The binder covers a largely helical face of an HNH endonuclease from Prevotellaceae, where hydrophobic side chains lie among lysines and other polar residues. It is a 63-residue minibinder that lays two helices across this surface, followed by a loop-like tail.

Target sequence: MKFREVCPKRSSDVVERTNYRDYRDCLRADFNNRCGYCNDLDAPRKEYFEIDHLVPQKIMVKKKNNDYQNLVYACHSCNNAKRKKWPSGDENVPIVGDEGWIDPCSEEYDKQFSRDYKGNIIPLTPIGKWMFDNLKLYKPQHSILWNLEQIKLMKKRLNEKIPENKDNAPFLFKILSLFQKYDEVLDKFFQS

Starting binder: MTEEEIKAEANKYLNLFERVIDKLLAGKITYEFFQRANHASIKALMILLGDDDPDYTVDVTKD

Here is the predicted structure of the unmutated complex.
Amino acid sequence: MKFREVCPKRSSDVVERTNYRDYRDCLRADFNNRCGYCNDLDAPRKEYFEIDHLVPQKIMVKKKNNDYQNLVYACHSCNNAKRKKWPSGDENVPIVGDEGWIDPCSEEYDKQFSRDYKGNIIPLTPIGKWMFDNLKLYKPQHSILWNLEQIKLMKKRLNEKIPENKDNAPFLFKILSLFQKYDEVLDKFFQS
Amino acid sequence: MTEEEIKAEANKYLNLFERVIDKLLAGKITYEFFQRANHASIKALMILLGDDDPDYTVDVTKD
Repeated sequence: MKFREVCPKRSSDVVERTNYRDYRDCLRADFNNRCGYCNDLDAPRKEYFEIDHLVPQKIMVKKKNNDYQNLVYACHSCNNAKRKKWPSGDENVPIVGDEGWIDPCSEEYDKQFSRDYKGNIIPLTPIGKWMFDNLKLYKPQHSILWNLEQIKLMKKRLNEKIPENKDNAPFLFKILSLFQKYDEVLDKFFQS
Repeated sequence: MTEEEIKAEANKYLNLFERVIDKLLAGKITYEFFQRANHASIKALMILLGDDDPDYTVDVTKD
């Protein structure tokens, strides 16, 4: 399966902010409410999302920390796993051999990953495998959150065929109860 | 299919789904086993809802 349906794009006409944290709403919109790295939707854990510097602040020489083109909307798990890793040590060299980072806003990022039928992220290339390992994309939450999106779509389609009324209320409540149980699965297997 | 027929058929898969979740939370099945059962349940429900010949892999971005 495709890893993601939409490649994120950074807006070119963003008003400059001195503090990069003020870009949060614009960056969230440009990344379609998803982590740039793992593609997880930021609901239900929006507070778990952060602004990452693609070229880490430690590596920067000429790049400014408010350079919008270097910002990624990312979940805490991906941001924390990536940390300050930059194999070349040079802000202008993102990749050395099979190690380094492809910008999530590049369509080349889409060539690095797929998903299996269970929703697990699958690396397709040597650099994809390097990023997979260094972002720890094997964590269970990535497949669980993906499947929550599938179940939510299933619920929407079911509601189109089974209208909300007194006769259908017990059946529709059962579906909501299953969402709650699936949230328990997420909580049990979530790795920060 | 009528509303009653859809509800009756869907309940079979929703009951299976619930049992599989309960067993996982109780530690009685592996996470990998849960992933297979979860996929099978979602696929069956999508077929019921008019997805004539879905892939074994569910793609919920299709309308």

Every structure and outcome here is computed, so binding is predicted rather than measured. Each mutant is compared with the parent sequence, meaning the best design up to that point, and all substitutions are in the binder.

The first mutant combines p.Tyr31Asp and p.Val58Gly. Tyr31, in the second helix, packs against the target's Pro140, Ile144 and Phe189 and hydrogen-bonds to Ser143, while Val58 in the tail grazes Gln150. The result is a large predicted gain, and this becomes the parent sequence. Asp31 keeps the contacts with Pro140 and Ile144, and Gly58 has no steady partner. The whole binder shifts, bringing its Leu14 onto the target's Ile175 and its Phe17 onto Phe179. Removing a bulky ring may let the helices settle better, though the two substitutions cannot be credited separately.

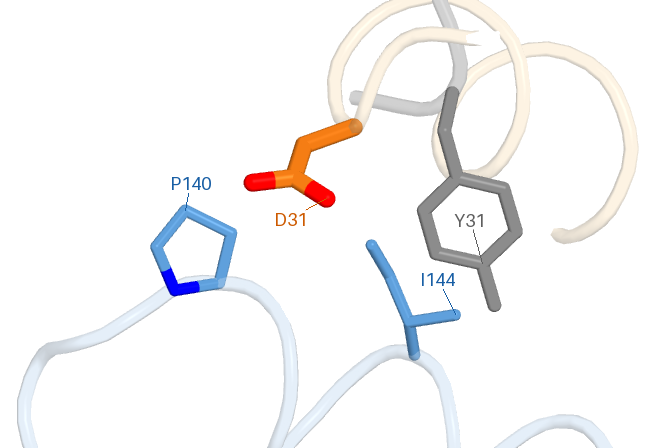
The p.Tyr31Asp substitution near target Pro140 and Ile144, with the old binder laid onto the new pose; the old side chain is gray, the new one orange and target residues blue. In every panel, a dashed line is a polar contact in that particular model; some don't hold up in repeat predictions, and the text doesn't count them.

Next come p.Glu18Leu and p.Leu48Phe. Glu18, in the first helix, rests on the target's Leu178, and Leu48, in the second, on Leu158 and Phe171. The pair is predicted to be severely damaging. Both new side chains keep those partners, and Phe48 also reaches Leu172, but the neighboring binder residue Leu49 loses its hold on Leu158 and Lys161. The ring may crowd this end of the helix, or the glutamate's charge may be missed on a lysine-rich face.

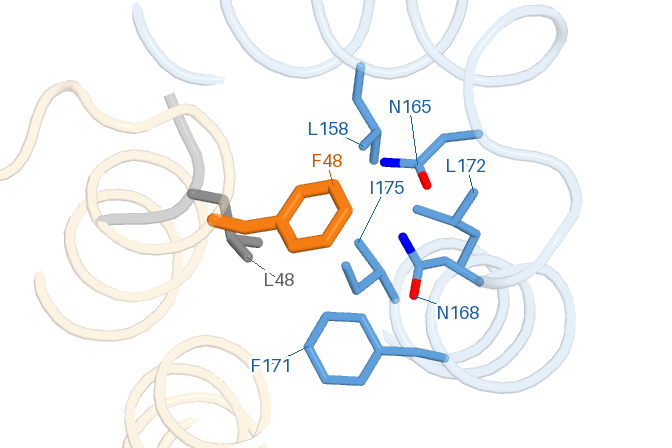
The p.Leu48Phe substitution among target residues including Leu158, Phe171 and Leu172.

With p.Asp22Met and p.Thr57Ile, two lightly engaged positions turn hydrophobic: Asp22 only brushes the target's Lys181, and Thr57 its Lys118. Predicted binding hardly moves, and the parent sequence stays. Met22 remains at the fringe of Lys181 and Ile57 finds no lasting contact, so neither seems to bury its added hydrophobic surface.

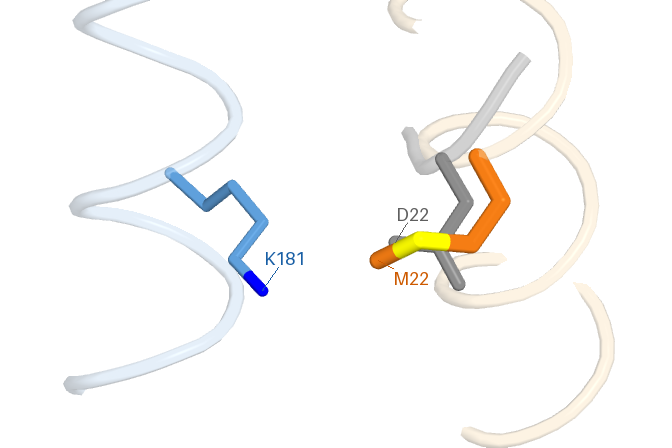
The p.Asp22Met substitution beside target Lys181.

Another mutant pairs p.Leu24Tyr with p.Ile29Leu. Leu24 sits against the target's Tyr182 and Val185, and Ile29, in the loop between the helices, against Phe189. A large predicted loss follows. Tyr24 touches Val185 and Lys188, Leu29 lets go of Phe189, and the binder moves, giving up the contacts with Ile175 and Phe179 that the first mutant gained. The tyrosine may be too bulky for this seating, although the loop change could also contribute.

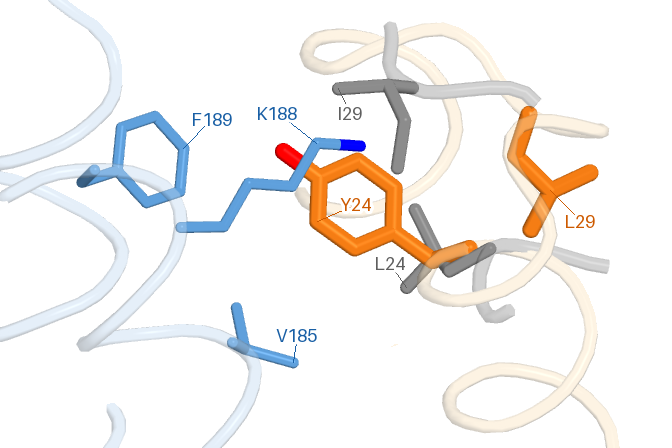
The p.Leu24Tyr and p.Ile29Leu substitutions near target Val185, Lys188 and Phe189, with the old binder laid onto the new pose.

At the far end of the second helix, p.Met46Ala and p.Leu49His alter residues that both lie on the target's Met154. Leu49 also packs against Arg157 and Leu158 and makes a backbone hydrogen bond with Lys161. This mutant is predicted to be damaging. Ala46 scarcely reaches Met154, and His49 hydrogen-bonds to that residue's backbone but leaves Leu158. The salt bridge from binder Asp51 to Arg157 also goes. A new polar bond probably cannot repay the lost hydrophobic packing.

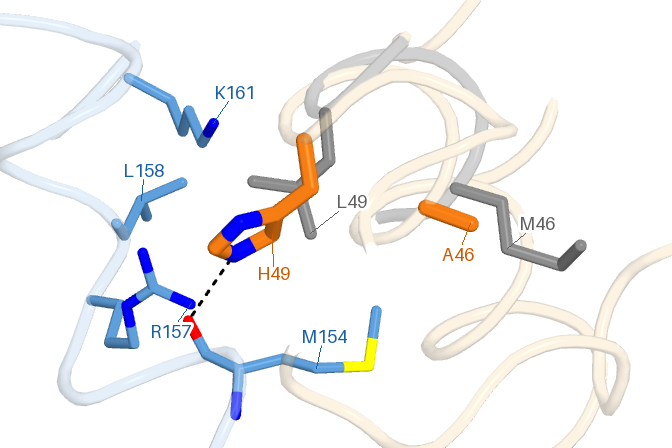
The p.Leu49His and p.Met46Ala substitutions facing target Met154, Arg157, Leu158 and Lys161.

The substitutions p.Glu9Lys and p.Ala40Phe fall one in each helix, at positions without a steady target contact. They are predicted to be tolerated but bring no advantage, and are not kept. Neither new side chain engages the target, which likely explains why a charge reversal and an added ring matter so little.

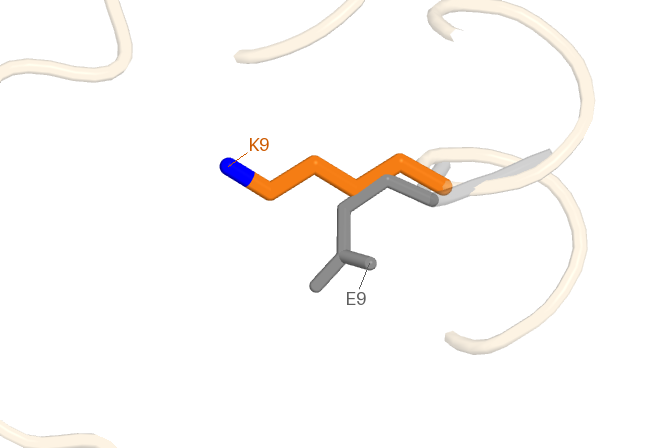
The p.Glu9Lys substitution, with no target residue close enough to draw.

Two aromatics arrive with p.Ile21Trp and p.Asn38Phe. Ile21 lies against the target's Leu178, Lys181 and Tyr182. Asn38, midway along the second helix, hydrogen-bonds to Tyr182 and the backbone of Ile144 while packing against Asn147, Leu148 and Ile151. The predicted loss is large, and the binder can no longer be placed reliably. Both original residues are closely surrounded, so either ring may simply not fit.

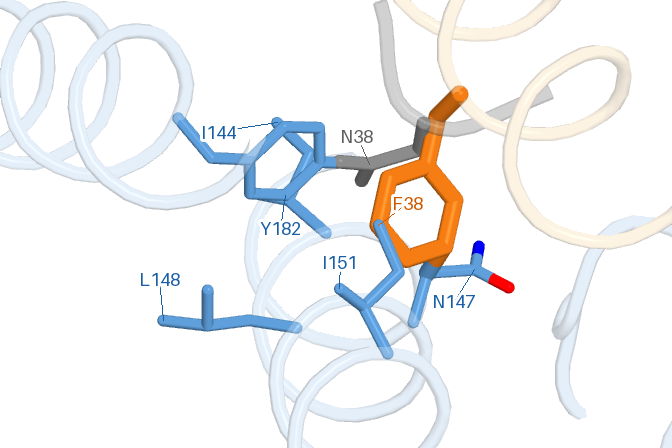
The p.Asn38Phe substitution with target Ile144, Asn147, Leu148, Ile151 and Tyr182.

The following mutant carries p.Leu25Met, at a residue touching the target's Lys181 and Val185, and p.Asn38Arg, at the same hydrogen-bonding asparagine. Together they are predicted to be strongly damaging. Met25 retains only Lys181. Arg38 lies against Lys118 and Asn147 with neither hydrogen bond, and binder Asp31 comes away from Pro140 and Ile144. A long, positive side chain seems poorly suited to the space asparagine fills.

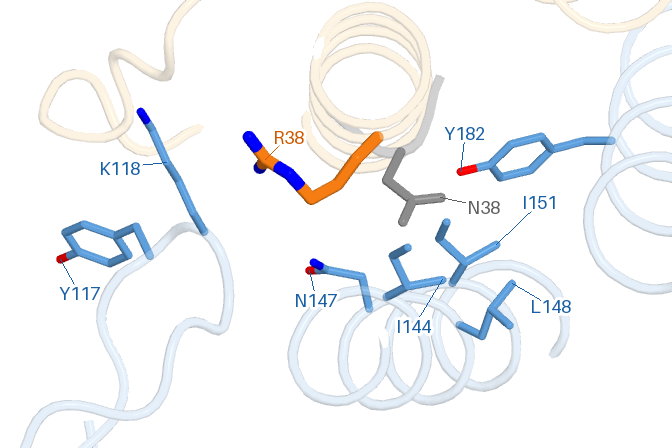
The p.Asn38Arg substitution near target residues including Lys118, Ile144, Asn147 and Tyr182.

In the mutant with p.Asn38His and p.Leu45Glu, the asparagine beside the target's Tyr182 changes along with a leucine that packs on Met154 and Phe179. Again there is a large predicted loss, with no trustworthy pose to inspect. Burying a carboxylate against hydrophobic residues is usually costly, and histidine's rigid ring may not reproduce the amide's hydrogen bonds.

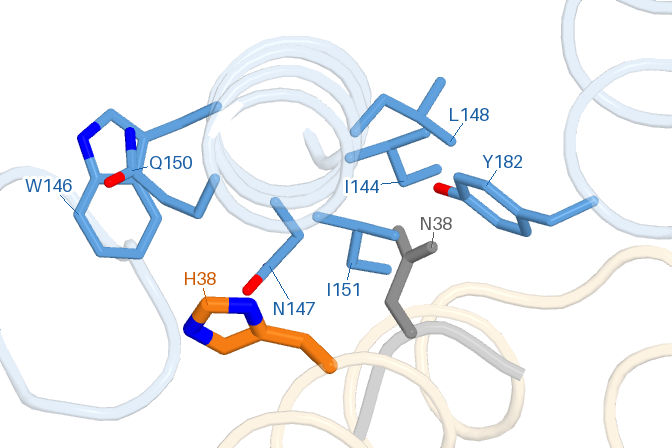
The p.Asn38His substitution among target residues including Ile144, Asn147, Ile151 and Tyr182.

Then p.Glu18Leu returns, this time with p.Leu25Val. Glu18 contacts the target's Leu178, and Leu25 its Lys181 and Val185. Predicted binding falls steeply, and the binder's position becomes uncertain. Valine is shorter and less favorable in a helix than leucine. Still, both mutants containing Leu18 fare badly, which suggests that an acid is useful near the target's Lys181, although that substitution is never tested alone.

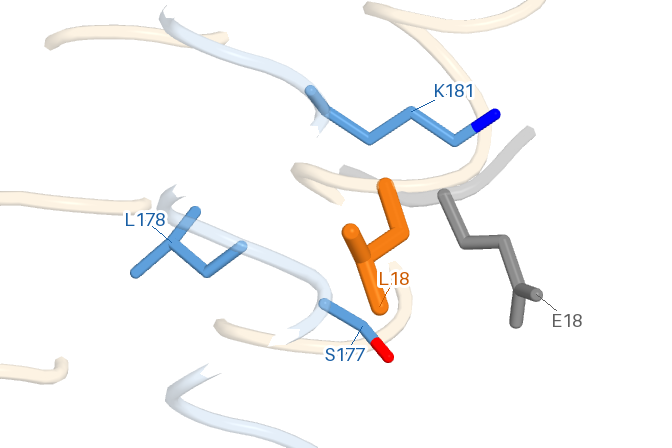
The p.Glu18Leu substitution near target Ser177, Leu178 and Lys181.

The pair p.Leu24Ile and p.Asn38Tyr changes two residues that touch the target's Tyr182, with Leu24 also resting on Val185. It is predicted to be heavily damaging and yields no dependable structure. Isoleucine's branching could disturb the packing, but the recurring losses with rings at position 38 make the tyrosine the likelier cause.

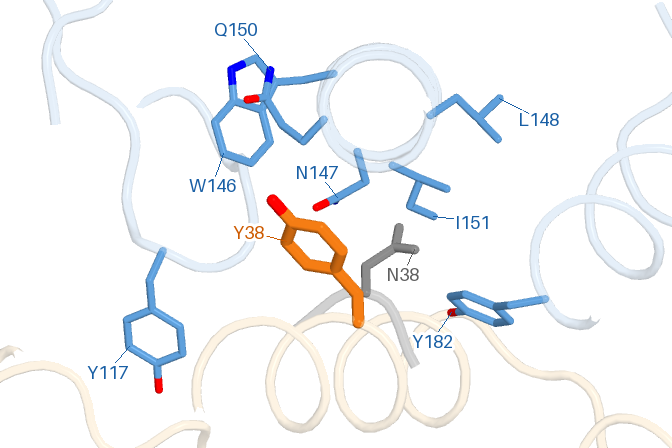
The p.Asn38Tyr substitution among target residues including Asn147, Leu148, Ile151 and Tyr182.

Now p.Leu24Met is combined with p.Phe34Val. Leu24 contacts the target's Tyr182 and Val185, while Phe34 spreads over both of those as well as Ile144, Leu186 and Phe189. This gives a predicted gain, and the mutant takes over as the parent sequence. Met24 keeps Val185. Val34 keeps Ile144 and Phe189 and adds a backbone hydrogen bond with Tyr182, while binder Ile29 gains Val185 and Lys188. A smaller residue at 34 and a flexible one at 24 may let this end nestle closer, though their shares are unknown.

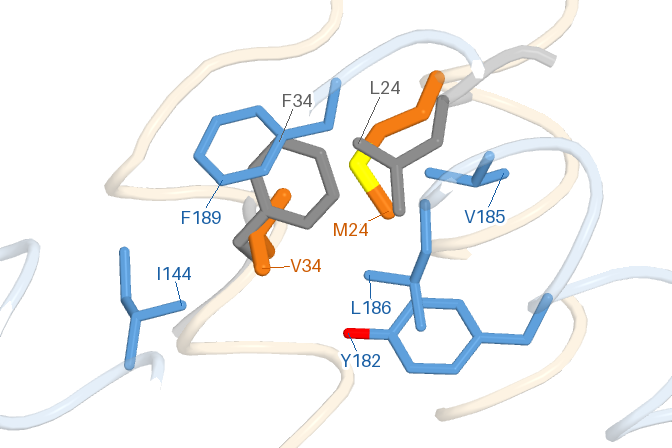
The p.Phe34Val and p.Leu24Met substitutions with target Ile144, Tyr182, Val185, Leu186 and Phe189.

On this background come p.Asn38Gln and p.Asp55Asn. Asn38 now packs on the target's Asn147 and Ile151 and hydrogen-bonds to Tyr182, and Asp55 in the tail skims Tyr117. The prediction is essentially unchanged, so the parent sequence stands. Gln38 bonds to both Tyr182 and the Ile144 backbone, although some neighboring contacts drop out, and Asn55 stays peripheral. Glutamine preserves the neutral amide, which plausibly sets it apart from the other replacements at 38.

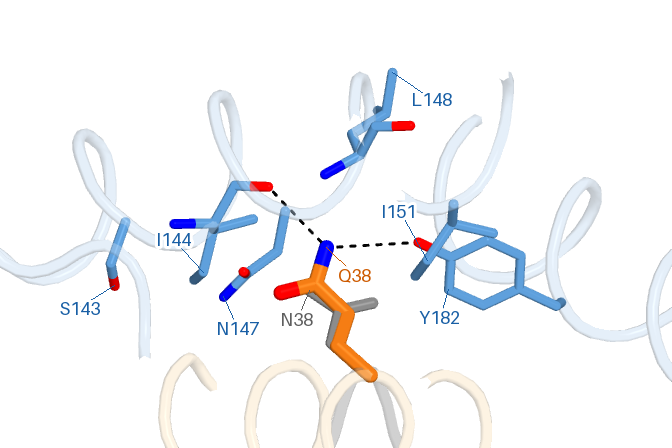
The p.Asn38Gln substitution among target residues including Ile144, Asn147, Ile151 and Tyr182.

The substitutions p.Val34Ile and p.Ala44Met enlarge the valine that touches the target's Ile144, Phe189 and Tyr182, and an alanine with no regular partner. They are predicted to be tolerated, without improvement, and are left behind. Ile34 adds packing on Tyr182, and Met44 reaches Ile175 and Phe179, while binder Asn11 loses its hydrogen bond to Lys174. The contacts do not clearly explain why the extra packing earns nothing.

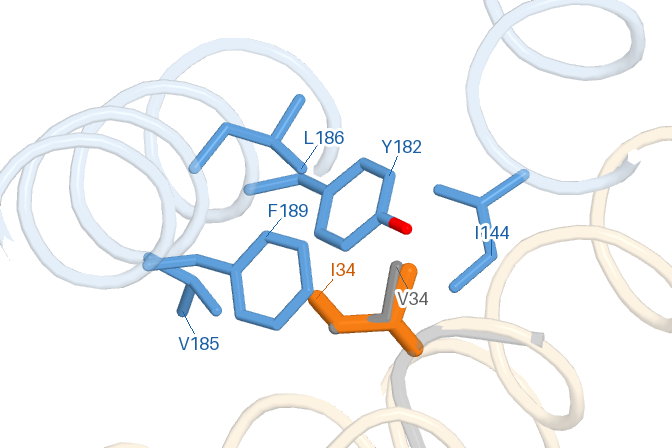
The p.Val34Ile substitution with target Ile144, Tyr182, Val185, Leu186 and Phe189.

Another mutant joins p.Lys7Arg to p.Val34Ser. Lys7 hydrogen-bonds to the target's Asn168 and lies on Phe171, while Val34 packs on Ile144 and Phe189. The outcome is a large predicted loss. Arg7 preserves the lysine's contacts. Ser34 keeps Ile144 and the backbone bond with Tyr182 but loses Phe189, so a small polar residue in a hydrophobic site is the more probable cause.

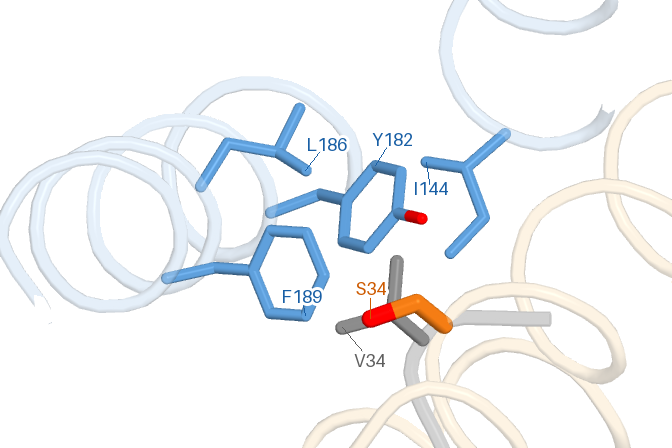
The p.Val34Ser substitution near target Ile144, Tyr182, Leu186 and Phe189.

The best design overall carries p.Leu24Met, p.Tyr31Asp, p.Phe34Val and p.Val58Gly. It shows a large predicted gain over the start, with a confidently modelled interface.

Final binder: MTEEEIKAEANKYLNLFERVIDKMLAGKITDEFVQRANHASIKALMILLGDDDPDYTGDVTKD

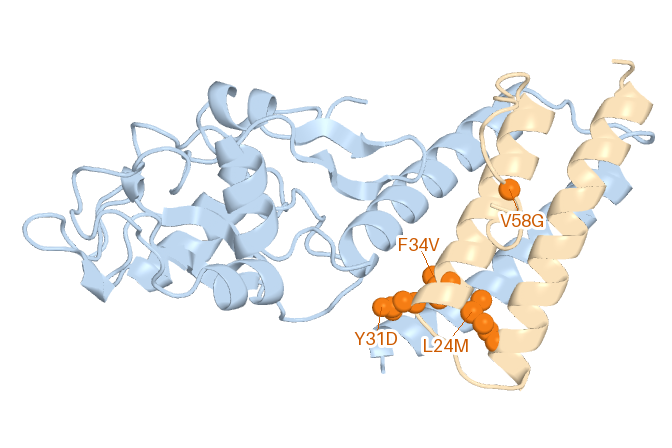
The final complex, with the target pale blue, the binder pale orange and the side chains that differ from the start as orange spheres.

For this target, the predictions favor well-fitted hydrophobic residues over sheer bulk. The binder's Leu14, Phe17 and Ile21 cover the target's stretch from Phe171 to Tyr182, while its Ile42, Leu45, Met46, Leu48 and Leu49 cover Ile151, Met154 and Leu158. Near the target's Ile144, Val185 and Phe189, the favored binder has valine or isoleucine at 34, methionine at 24, leucine at 25, isoleucine at 29 and aspartate at 31. Position 38 appears to need a neutral amide that can hydrogen-bond to the target's Tyr182, and glutamate at 18 looks worth keeping.

The predictions argue against rings or arginine at 38, added aromatic bulk at 21, 24 or 48, serine at 34, polar replacements at 45 or 49, and trimming Met46. Binder positions 9, 22, 40, 55 and 57 seem more forgiving. Because every mutant carries paired substitutions, these single-position preferences remain inferences.